# Designing a minibinder for a Fur family regulator

The target is a Fur family ferric uptake transcriptional regulator from Bacillota.

Target sequence: MNIEERIENAVKKMGTRNTQPRQIIAEKMKELGRTGALFSAEELWQELRRTHPEIGRATIFRSIEKLVEFKVLDRIQFEDGDHYFRVCCLEGHHYHLACTRCRRILEFENDSAAQQLSIIAKQANFDIEKRALTIFGCCEACRKNARN

Starting binder sequence: SRESGTAAGLPISLSVSADDVLRLTADGETFTSSDYDISFSLLLRFLLAVLLDRNERRGAAGAASSLAQQAELRRFLEERYAPVMREARRARQ

Predicted complex (target, then binder):
Amino acid sequence: MNIEERIENAVKKMGTRNTQPRQIIAEKMKELGRTGALFSAEELWQELRRTHPEIGRATIFRSIEKLVEFKVLDRIQFEDGDHYFRVCCLEGHHYHLACTRCRRILEFENDSAAQQLSIIAKQANFDIEKRALTIFGCCEACRKNARN
Amino acid sequence: SRESGTAAGLPISLSVSADDVLRLTADGETFTSSDYDISFSLLLRFLLAVLLDRNERRGAAGAASSLAQQAELRRFLEERYAPVMREARRARQ
Repeated sequence: MNIEERIENAVKKMGTRNTQPRQIIAEKMKELGRTGALFSAEELWQELRRTHPEIGRATIFRSIEKLVEFKVLDRIQFEDGDHYFRVCCLEGHHYHLACTRCRRILEFENDSAAQQLSIIAKQANFDIEKRALTIFGCCEACRKNARN
Repeated sequence: SRESGTAAGLPISLSVSADDVLRLTADGETFTSSDYDISFSLLLRFLLAVLLDRNERRGAAGAASSLAQQAELRRFLEERYAPVMREARRARQ
């Protein structure tokens, strides 16, 4: 259940022989998990290369995709097609409210919503494959800044 | 099986392996996945990441890719993605 333990376990499963990049990524994921920050692969690469210039985009891509596969990262795709990621603090089915203007994320669980979605999926003979569902909107701060 | 060739100057192979569902190798960089539903766009983004890394190593003006290079990578995958994913799905049984 500990997010840091889940990160360490997932990073261990990713890596085979190159432990230093694995450790660098693990520590960065713990930091991002504490802040709840939303990040892109490019942003992560740009940040890590400042102190570890040997880390390429391909390494970041592989790491991110494995961490999504191992359920450490949630993928959030905005309408512009960009992929963003967030360290997932919840192991079960959960939801995100994502602001399309500032990218603020509110993560939550709701048993009633989960039950209703399960009922709908069962009636349609669907298996729900994604653990996290994202609902896009506009947060209060961004609505107050809008003149229209 | 293996589907290999060169696109945008990258040696690329795409195959199904015994240890994972999918293996994509480009310019010595390898991406593997056990996801039978991995999308075309994810594979293309990996190839673009490898291309950009290579272009940066060669000192090309801004580690960027041209539309022609992107089209070559897309075409490579378009020719090979469906057969390989069919093979991957058969391995799942």

Every structure here is predicted, and every binding outcome is inferred from those predictions rather than measured.

## The binder's first helix and neighbouring strand

What happens when the starting binder receives Leu48Tyr in its first helix?

Result: The variant is a better predicted binder and becomes the best design so far. Neither leucine nor the larger, aromatic tyrosine keeps a steady contact with the target, so the contacts do not explain the gain.

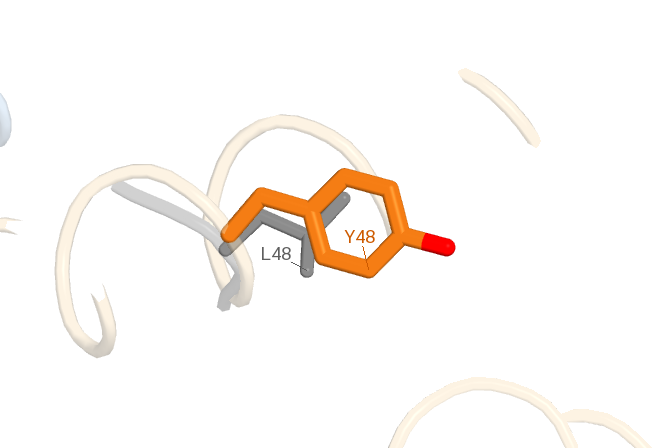
Leu48Tyr, with the old side chain gray and the new one orange; target residues, blue in close-ups, are too distant to appear here. Only one of the repeated predictions is pictured each time, with dashes for its possible hydrogen bonds; the text counts only contacts that most of the models share.

How does that design respond to Phe46Ala, Asp53Pro and Glu56Lys together?

Result: It becomes a far poorer predicted binder, and the replacements are dropped. No reliable binding position emerges. Beforehand, binder Phe46 rests against target Phe61, binder Asp53 hydrogen-bonds to the backbone of target Arg57 and Ala58, and binder Glu56 forms salt bridges with target Arg49 and Arg57. Losing the ring, putting proline in a helix and reversing a charge could each contribute.

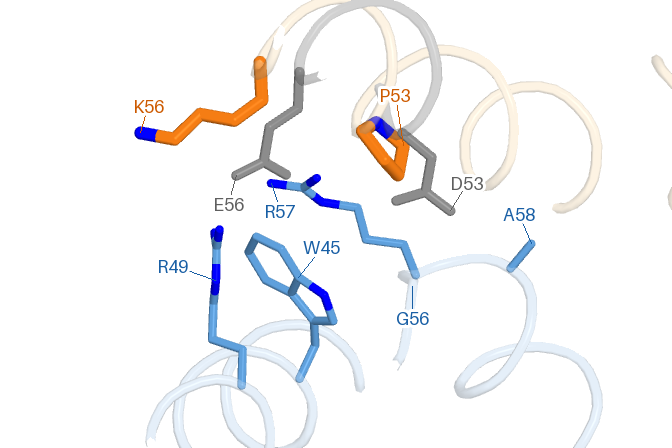
Asp53Pro and Glu56Lys, overlaid on the earlier design's pose, with target Trp45, Arg49, Gly56, Arg57 and Ala58.

What does Phe46Glu do on its own?

Result: This is a far poorer predicted binder that cannot be placed confidently on the target, and Phe46 stays. Glutamate puts a charge where a ring lay against target Phe61, which probably spoils an important hydrophobic contact.

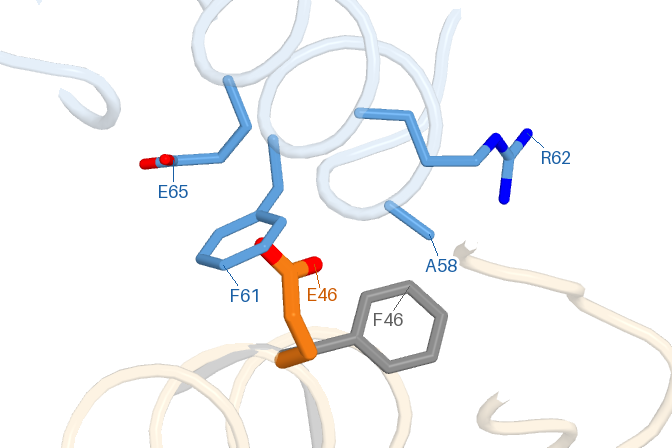
Phe46Glu, overlaid on the earlier design's pose, with target Ala58, Phe61, Arg62 and Glu65.

What comes of combining Phe31His, Phe46Tyr and Asp53Asn?

Result: A far poorer predicted binder comes out, with no dependable pose, and it is set aside. In the best design so far, Phe31 on the fourth strand touches target Phe61 and Glu65, while Phe46 also meets target Phe61. Both rings become more polar, and asparagine lacks the charge that pairs binder Asp53 with target Arg57. Similar shapes seem insufficient, though no single replacement can be blamed.

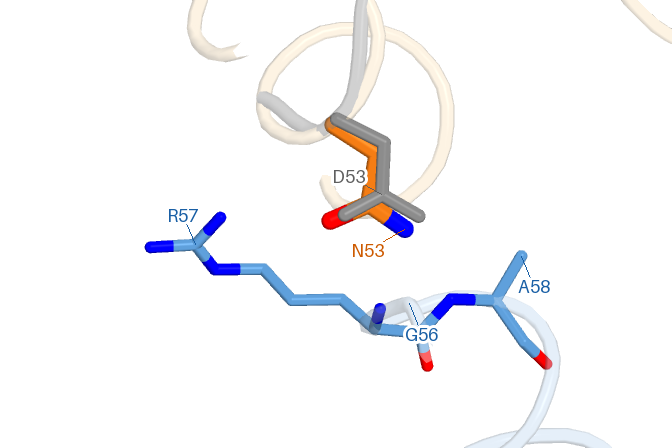
Asp53Asn, overlaid on the earlier design's pose, with target Gly56, Arg57 and Ala58.

How does the binder fare with Leu52Val and Asp53Glu?

Result: The pair makes a far poorer predicted binder, uncertain in its placement, and is not kept. Both original residues lie against target Arg57. Valine shortens the hydrophobic side chain, while glutamate keeps the negative charge but holds it farther out, perhaps too far for aspartate's hydrogen bonds to the target backbone. Either change may be responsible.

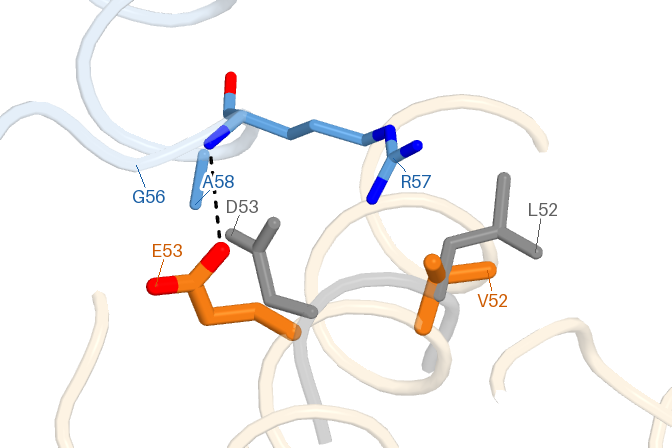
Asp53Glu and Leu52Val, with target Gly56, Arg57 and Ala58.

## Around target Phe61 and His83

What is the effect of Arg45Phe in the binder's first helix?

Result: The variant is a far poorer predicted binder with no convincing pose, so arginine remains. Binder Arg45 lies against target His83 and hydrogen-bonds both to it and to the backbone of target Gly81. A phenyl ring can make neither bond, and may be too rigid and nonpolar for a position beside this target loop.

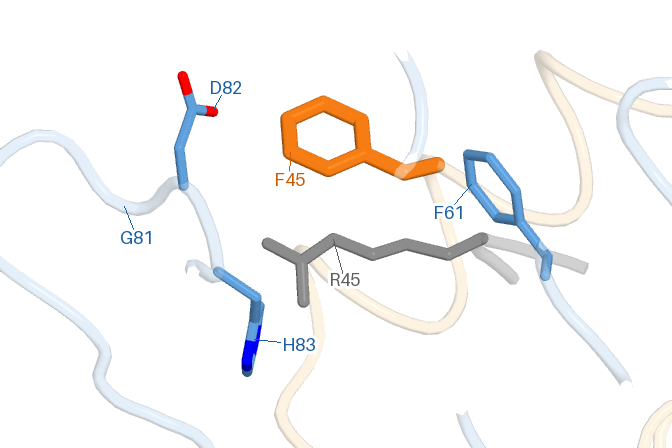
Arg45Phe, with target Phe61, Gly81, Asp82 and His83.

And what about Phe46Val, one position along?

Result: Valine gives a far poorer predicted binder, without a reliable placement, and is discarded. It is hydrophobic, but short, branched and less suited to a helix, and it probably cannot cover target Phe61 as phenylalanine does. Together with Phe46Glu, this suggests that the position needs size and shape as well as nonpolar character.

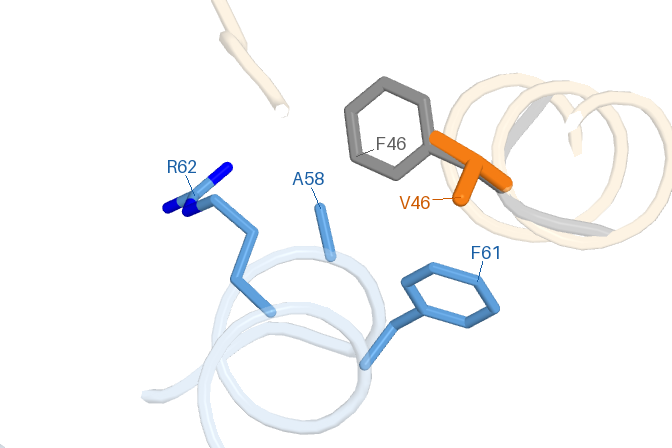
Phe46Val, overlaid on the earlier design's pose, with target Ala58, Phe61 and Arg62.

What follows from Glu29Asp in the binder's fourth strand plus Leu42Ser in its first helix?

Result: The design becomes a poorer predicted binder, and neither replacement carries forward. Binder Asp29 preserves the salt bridge to target Arg62 but loses glutamate's contact with target Ala58. Binder Leu42 sits against target Arg75 and His83, whereas serine only grazes these and target Phe61. Packing also disappears between binder Arg45 and target His83, and between binder Glu56 and target Trp45. The shorter side chains may together leave a looser interface.

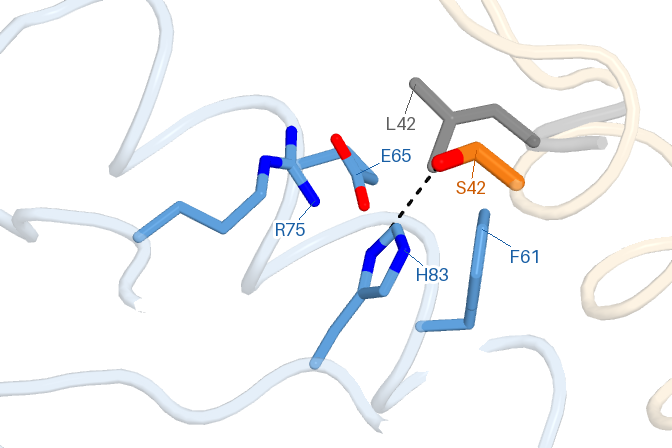
Leu42Ser, with target Phe61, Glu65, Arg75 and His83.

How do Arg45Lys and Gln70Glu affect the binder?

Result: They yield a better predicted binder, now the best design so far. Binder Lys45 rests on target Phe61, giving up arginine's hydrogen bonds to target Gly81 and His83, so those bonds appear dispensable here. Lysine still offers a long, flexible chain with a positive tip. Position 70, in the binder's second helix, has no lasting target contact before or after, but the gain cannot be assigned to either replacement alone.

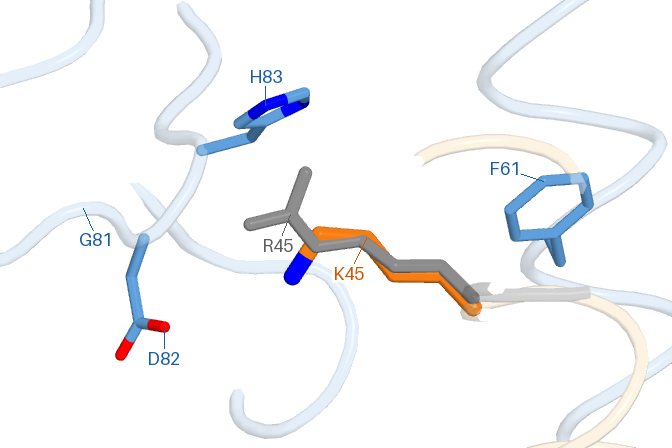
Arg45Lys, with target Phe61, Gly81, Asp82 and His83.

What does Leu42Ala do to this updated design?

Result: It makes a poorer predicted binder, so leucine is retained. Here binder Leu42 presses against target Phe61 and Glu65, while alanine merely brushes these and target Arg75 and His83. Binder Ser41 gains a hydrogen bond to target His83, but binder Glu56 loses contact with target Trp45, and binder Asp37 approaches the similarly charged target Glu129. As with serine, a small side chain probably underfills the site.

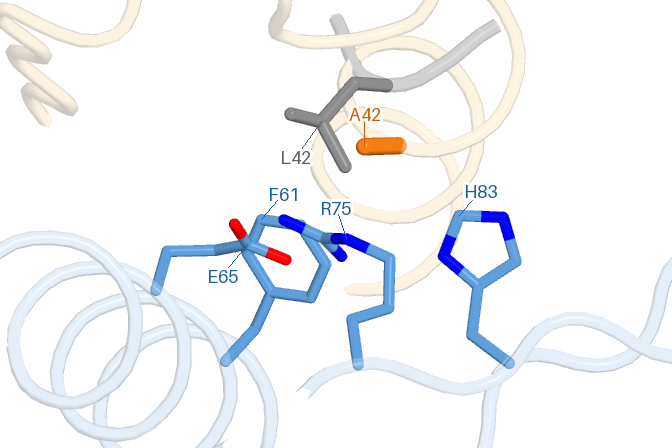
Leu42Ala, with target Phe61, Glu65, Arg75 and His83.

## Along the helix, facing target Arg57 and Arg75

What happens with Leu52Ile in the binder?

Result: The variant is a far poorer predicted binder and is dropped. Isoleucine touches target Arg57 as leucine does, yet neighbouring binder Asp53 loses its salt bridge to that arginine. Branching closer to the backbone may shift the local packing enough to disturb the charge pair.

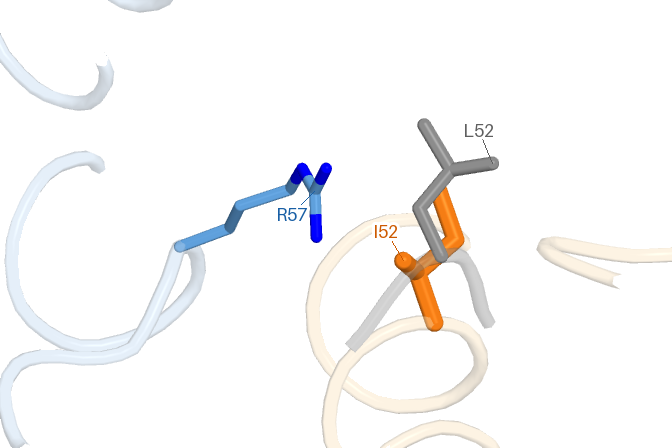
Leu52Ile, with target Arg57.

Where do Ser33Thr, Ile38Met and Lys45Arg take the binder?

Result: Together they give a better predicted binder, which becomes the best design so far. Binder Met38 reaches target Arg75, where isoleucine had no steady partner. The restored binder Arg45 keeps lysine's contact with target Phe61, adding packing against target His83 and a hydrogen bond to the backbone of target Gly81. Binder Phe46 also picks up target Ala58, while strand position 33 has no persistent contact either way. The broader packing plausibly helps, though the replacements are not tested separately.

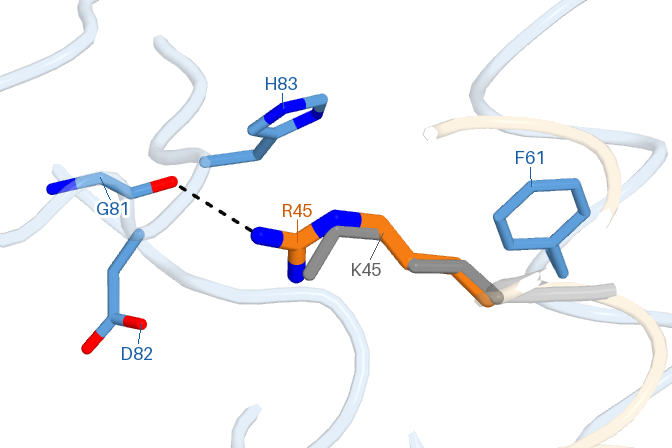
Lys45Arg, with target Phe61, Gly81, Asp82 and His83.

How does Leu52Ile behave in this new setting?

Result: The outcome is a poorer predicted binder, and Leu52 stays. Isoleucine again touches target Arg57, and binder Asp53 again loses its salt bridge. Binder Glu56 also parts from target Trp45, although binder Thr32 gains a hydrogen bond to target Lys66. The repeated loss supports the idea that leucine's shape helps hold target Arg57 near the aspartate.

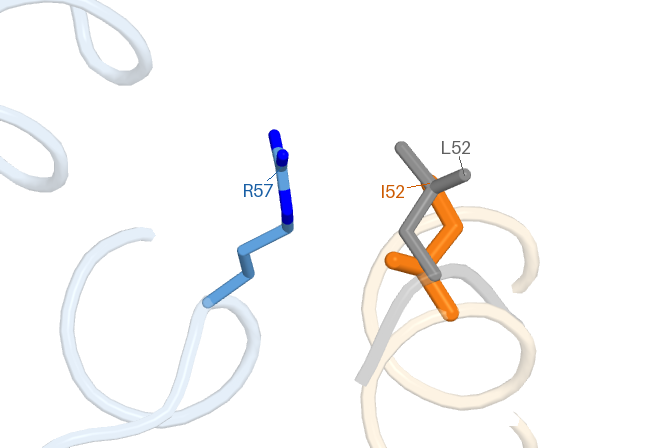
Leu52Ile in the updated design, with target Arg57.

## The strand and helix across the target's Arg57 to Glu65 stretch

What do Phe31Leu, Phe46Tyr and Glu70Gln do together?

Result: They produce a poorer predicted binder and are not adopted. Binder Leu31 touches target Arg62 and Glu65, where phenylalanine touched target Phe61 and Glu65. Binder Tyr46 keeps the contacts with target Ala58, Phe61 and Arg62 and adds a hydrogen bond to that arginine. Binder position 70 still has no steady contact.

Nearby, binder Thr30 loses its backbone hydrogen bond to target Arg62, and binder Glu29 shifts its packing from target Ala58 to Arg62. Binder Met38 moves from target Arg75 to Gln77, while binder Asp35 gains a salt bridge to target Arg75. The disturbance along the strand may outweigh the new polar contacts.

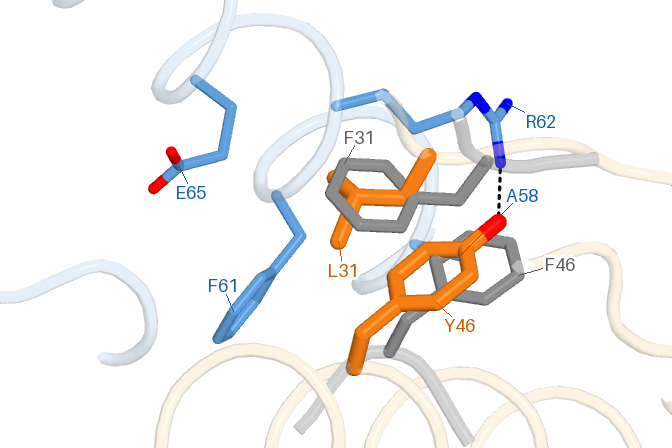
Phe46Tyr and Phe31Leu, with target Ala58, Phe61, Arg62 and Glu65.

What if the binder's first helix carries Arg45Gln, Leu52Val and Glu56Gln?

Result: This combination is a poorer predicted binder and is left behind. Binder Gln45 retains only the contact with target Phe61, and binder Val52 meets target Trp45 instead of Arg57. Binder Gln56 still touches target Trp45 but, being neutral, forms no salt bridges with target Arg49 and Arg57. Binder Asp53 loses its salt bridge too, and target Ala58 now meets binder Ala49 instead of Phe46. Lost charge pairing is a likely cause, though the individual effects cannot be separated.

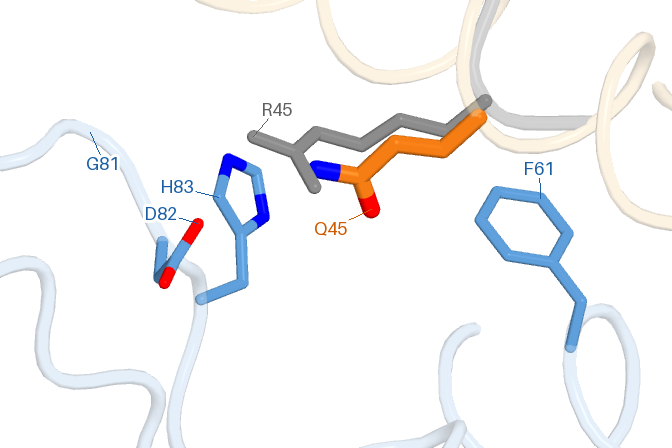
Arg45Gln, with target Phe61, Gly81, Asp82 and His83.

How does the binder fare with Phe31Leu alone?

Result: It is a far poorer predicted binder, so Phe31 is kept. Leucine still contacts target Phe61 and Glu65, and binder Thr32 gains a hydrogen bond to target Lys66, but binder Leu42 loses contact with target Phe61. Both variants containing Leu31 lose some packing on that target ring, suggesting that phenylalanine helps organize the cluster around it. The contacts do not explain why the drop is larger here.

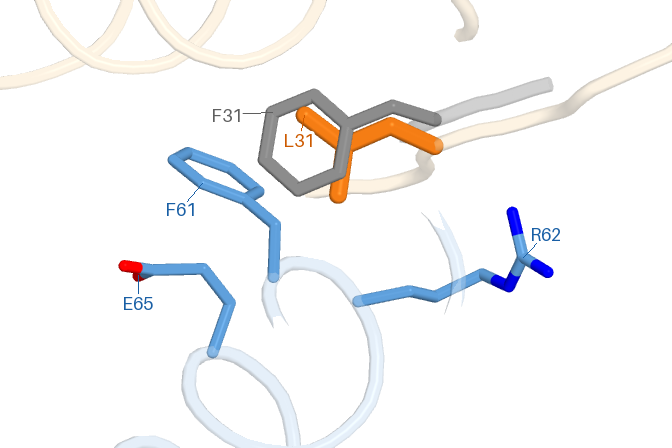
Phe31Leu, with target Phe61, Arg62, Glu65 and Lys66.

## The whole interface

The best design overall is the variant that introduces Ser33Thr, Ile38Met and Lys45Arg. It is a far better predicted binder than the start, with a confidently modelled interface. Because position 45 returns to arginine, its net replacements are Ser33Thr, Ile38Met, Leu48Tyr and Gln70Glu.

Final binder sequence: SRESGTAAGLPISLSVSADDVLRLTADGETFTTSDYDMSFSLLLRFLYAVLLDRNERRGAAGAASSLAQEAELRRFLEERYAPVMREARRARQ

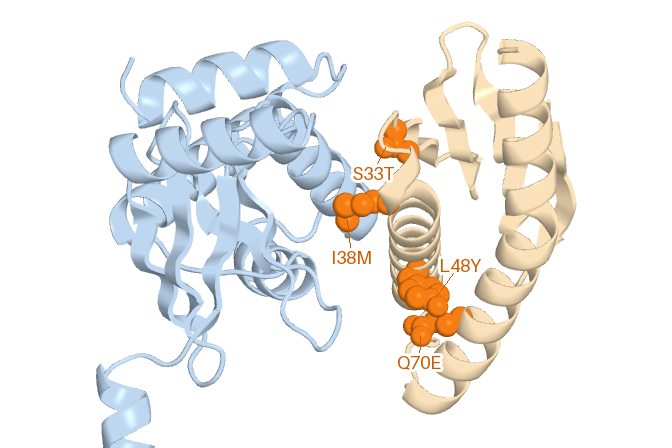
The final complex, with the target pale blue, the binder pale orange and side chains that differ from the start as orange spheres.

The predictions favor a hydrophobic cluster around target Phe61, made of phenylalanines at binder positions 31 and 46 and leucine at 42. Beside it, binder position 45 suits a long, positive side chain, with arginine also reaching target Gly81 and His83. Binder Met38 extends the packing to target Arg75, though its own contribution is unknown.

They also favor acidic residues facing the target's arginines: binder Glu29 for target Arg62, binder Asp53 for target Arg57 and the adjacent backbone, and binder Glu56 for target Arg49 and Arg57. Binder Ala49 and Leu52 lie against target Arg57, while the backbone of binder Thr30 bonds to target Arg62.

In the binder, the predictions argue against small residues at 42, phenylalanine at 45, valine or glutamate at 46, and combinations that remove the negative charge at 53 or 56. Even conservative replacements such as Phe31Leu and Leu52Ile give poorer predicted binders, apparently because a side chain can keep its own contacts while unsettling those of its neighbours.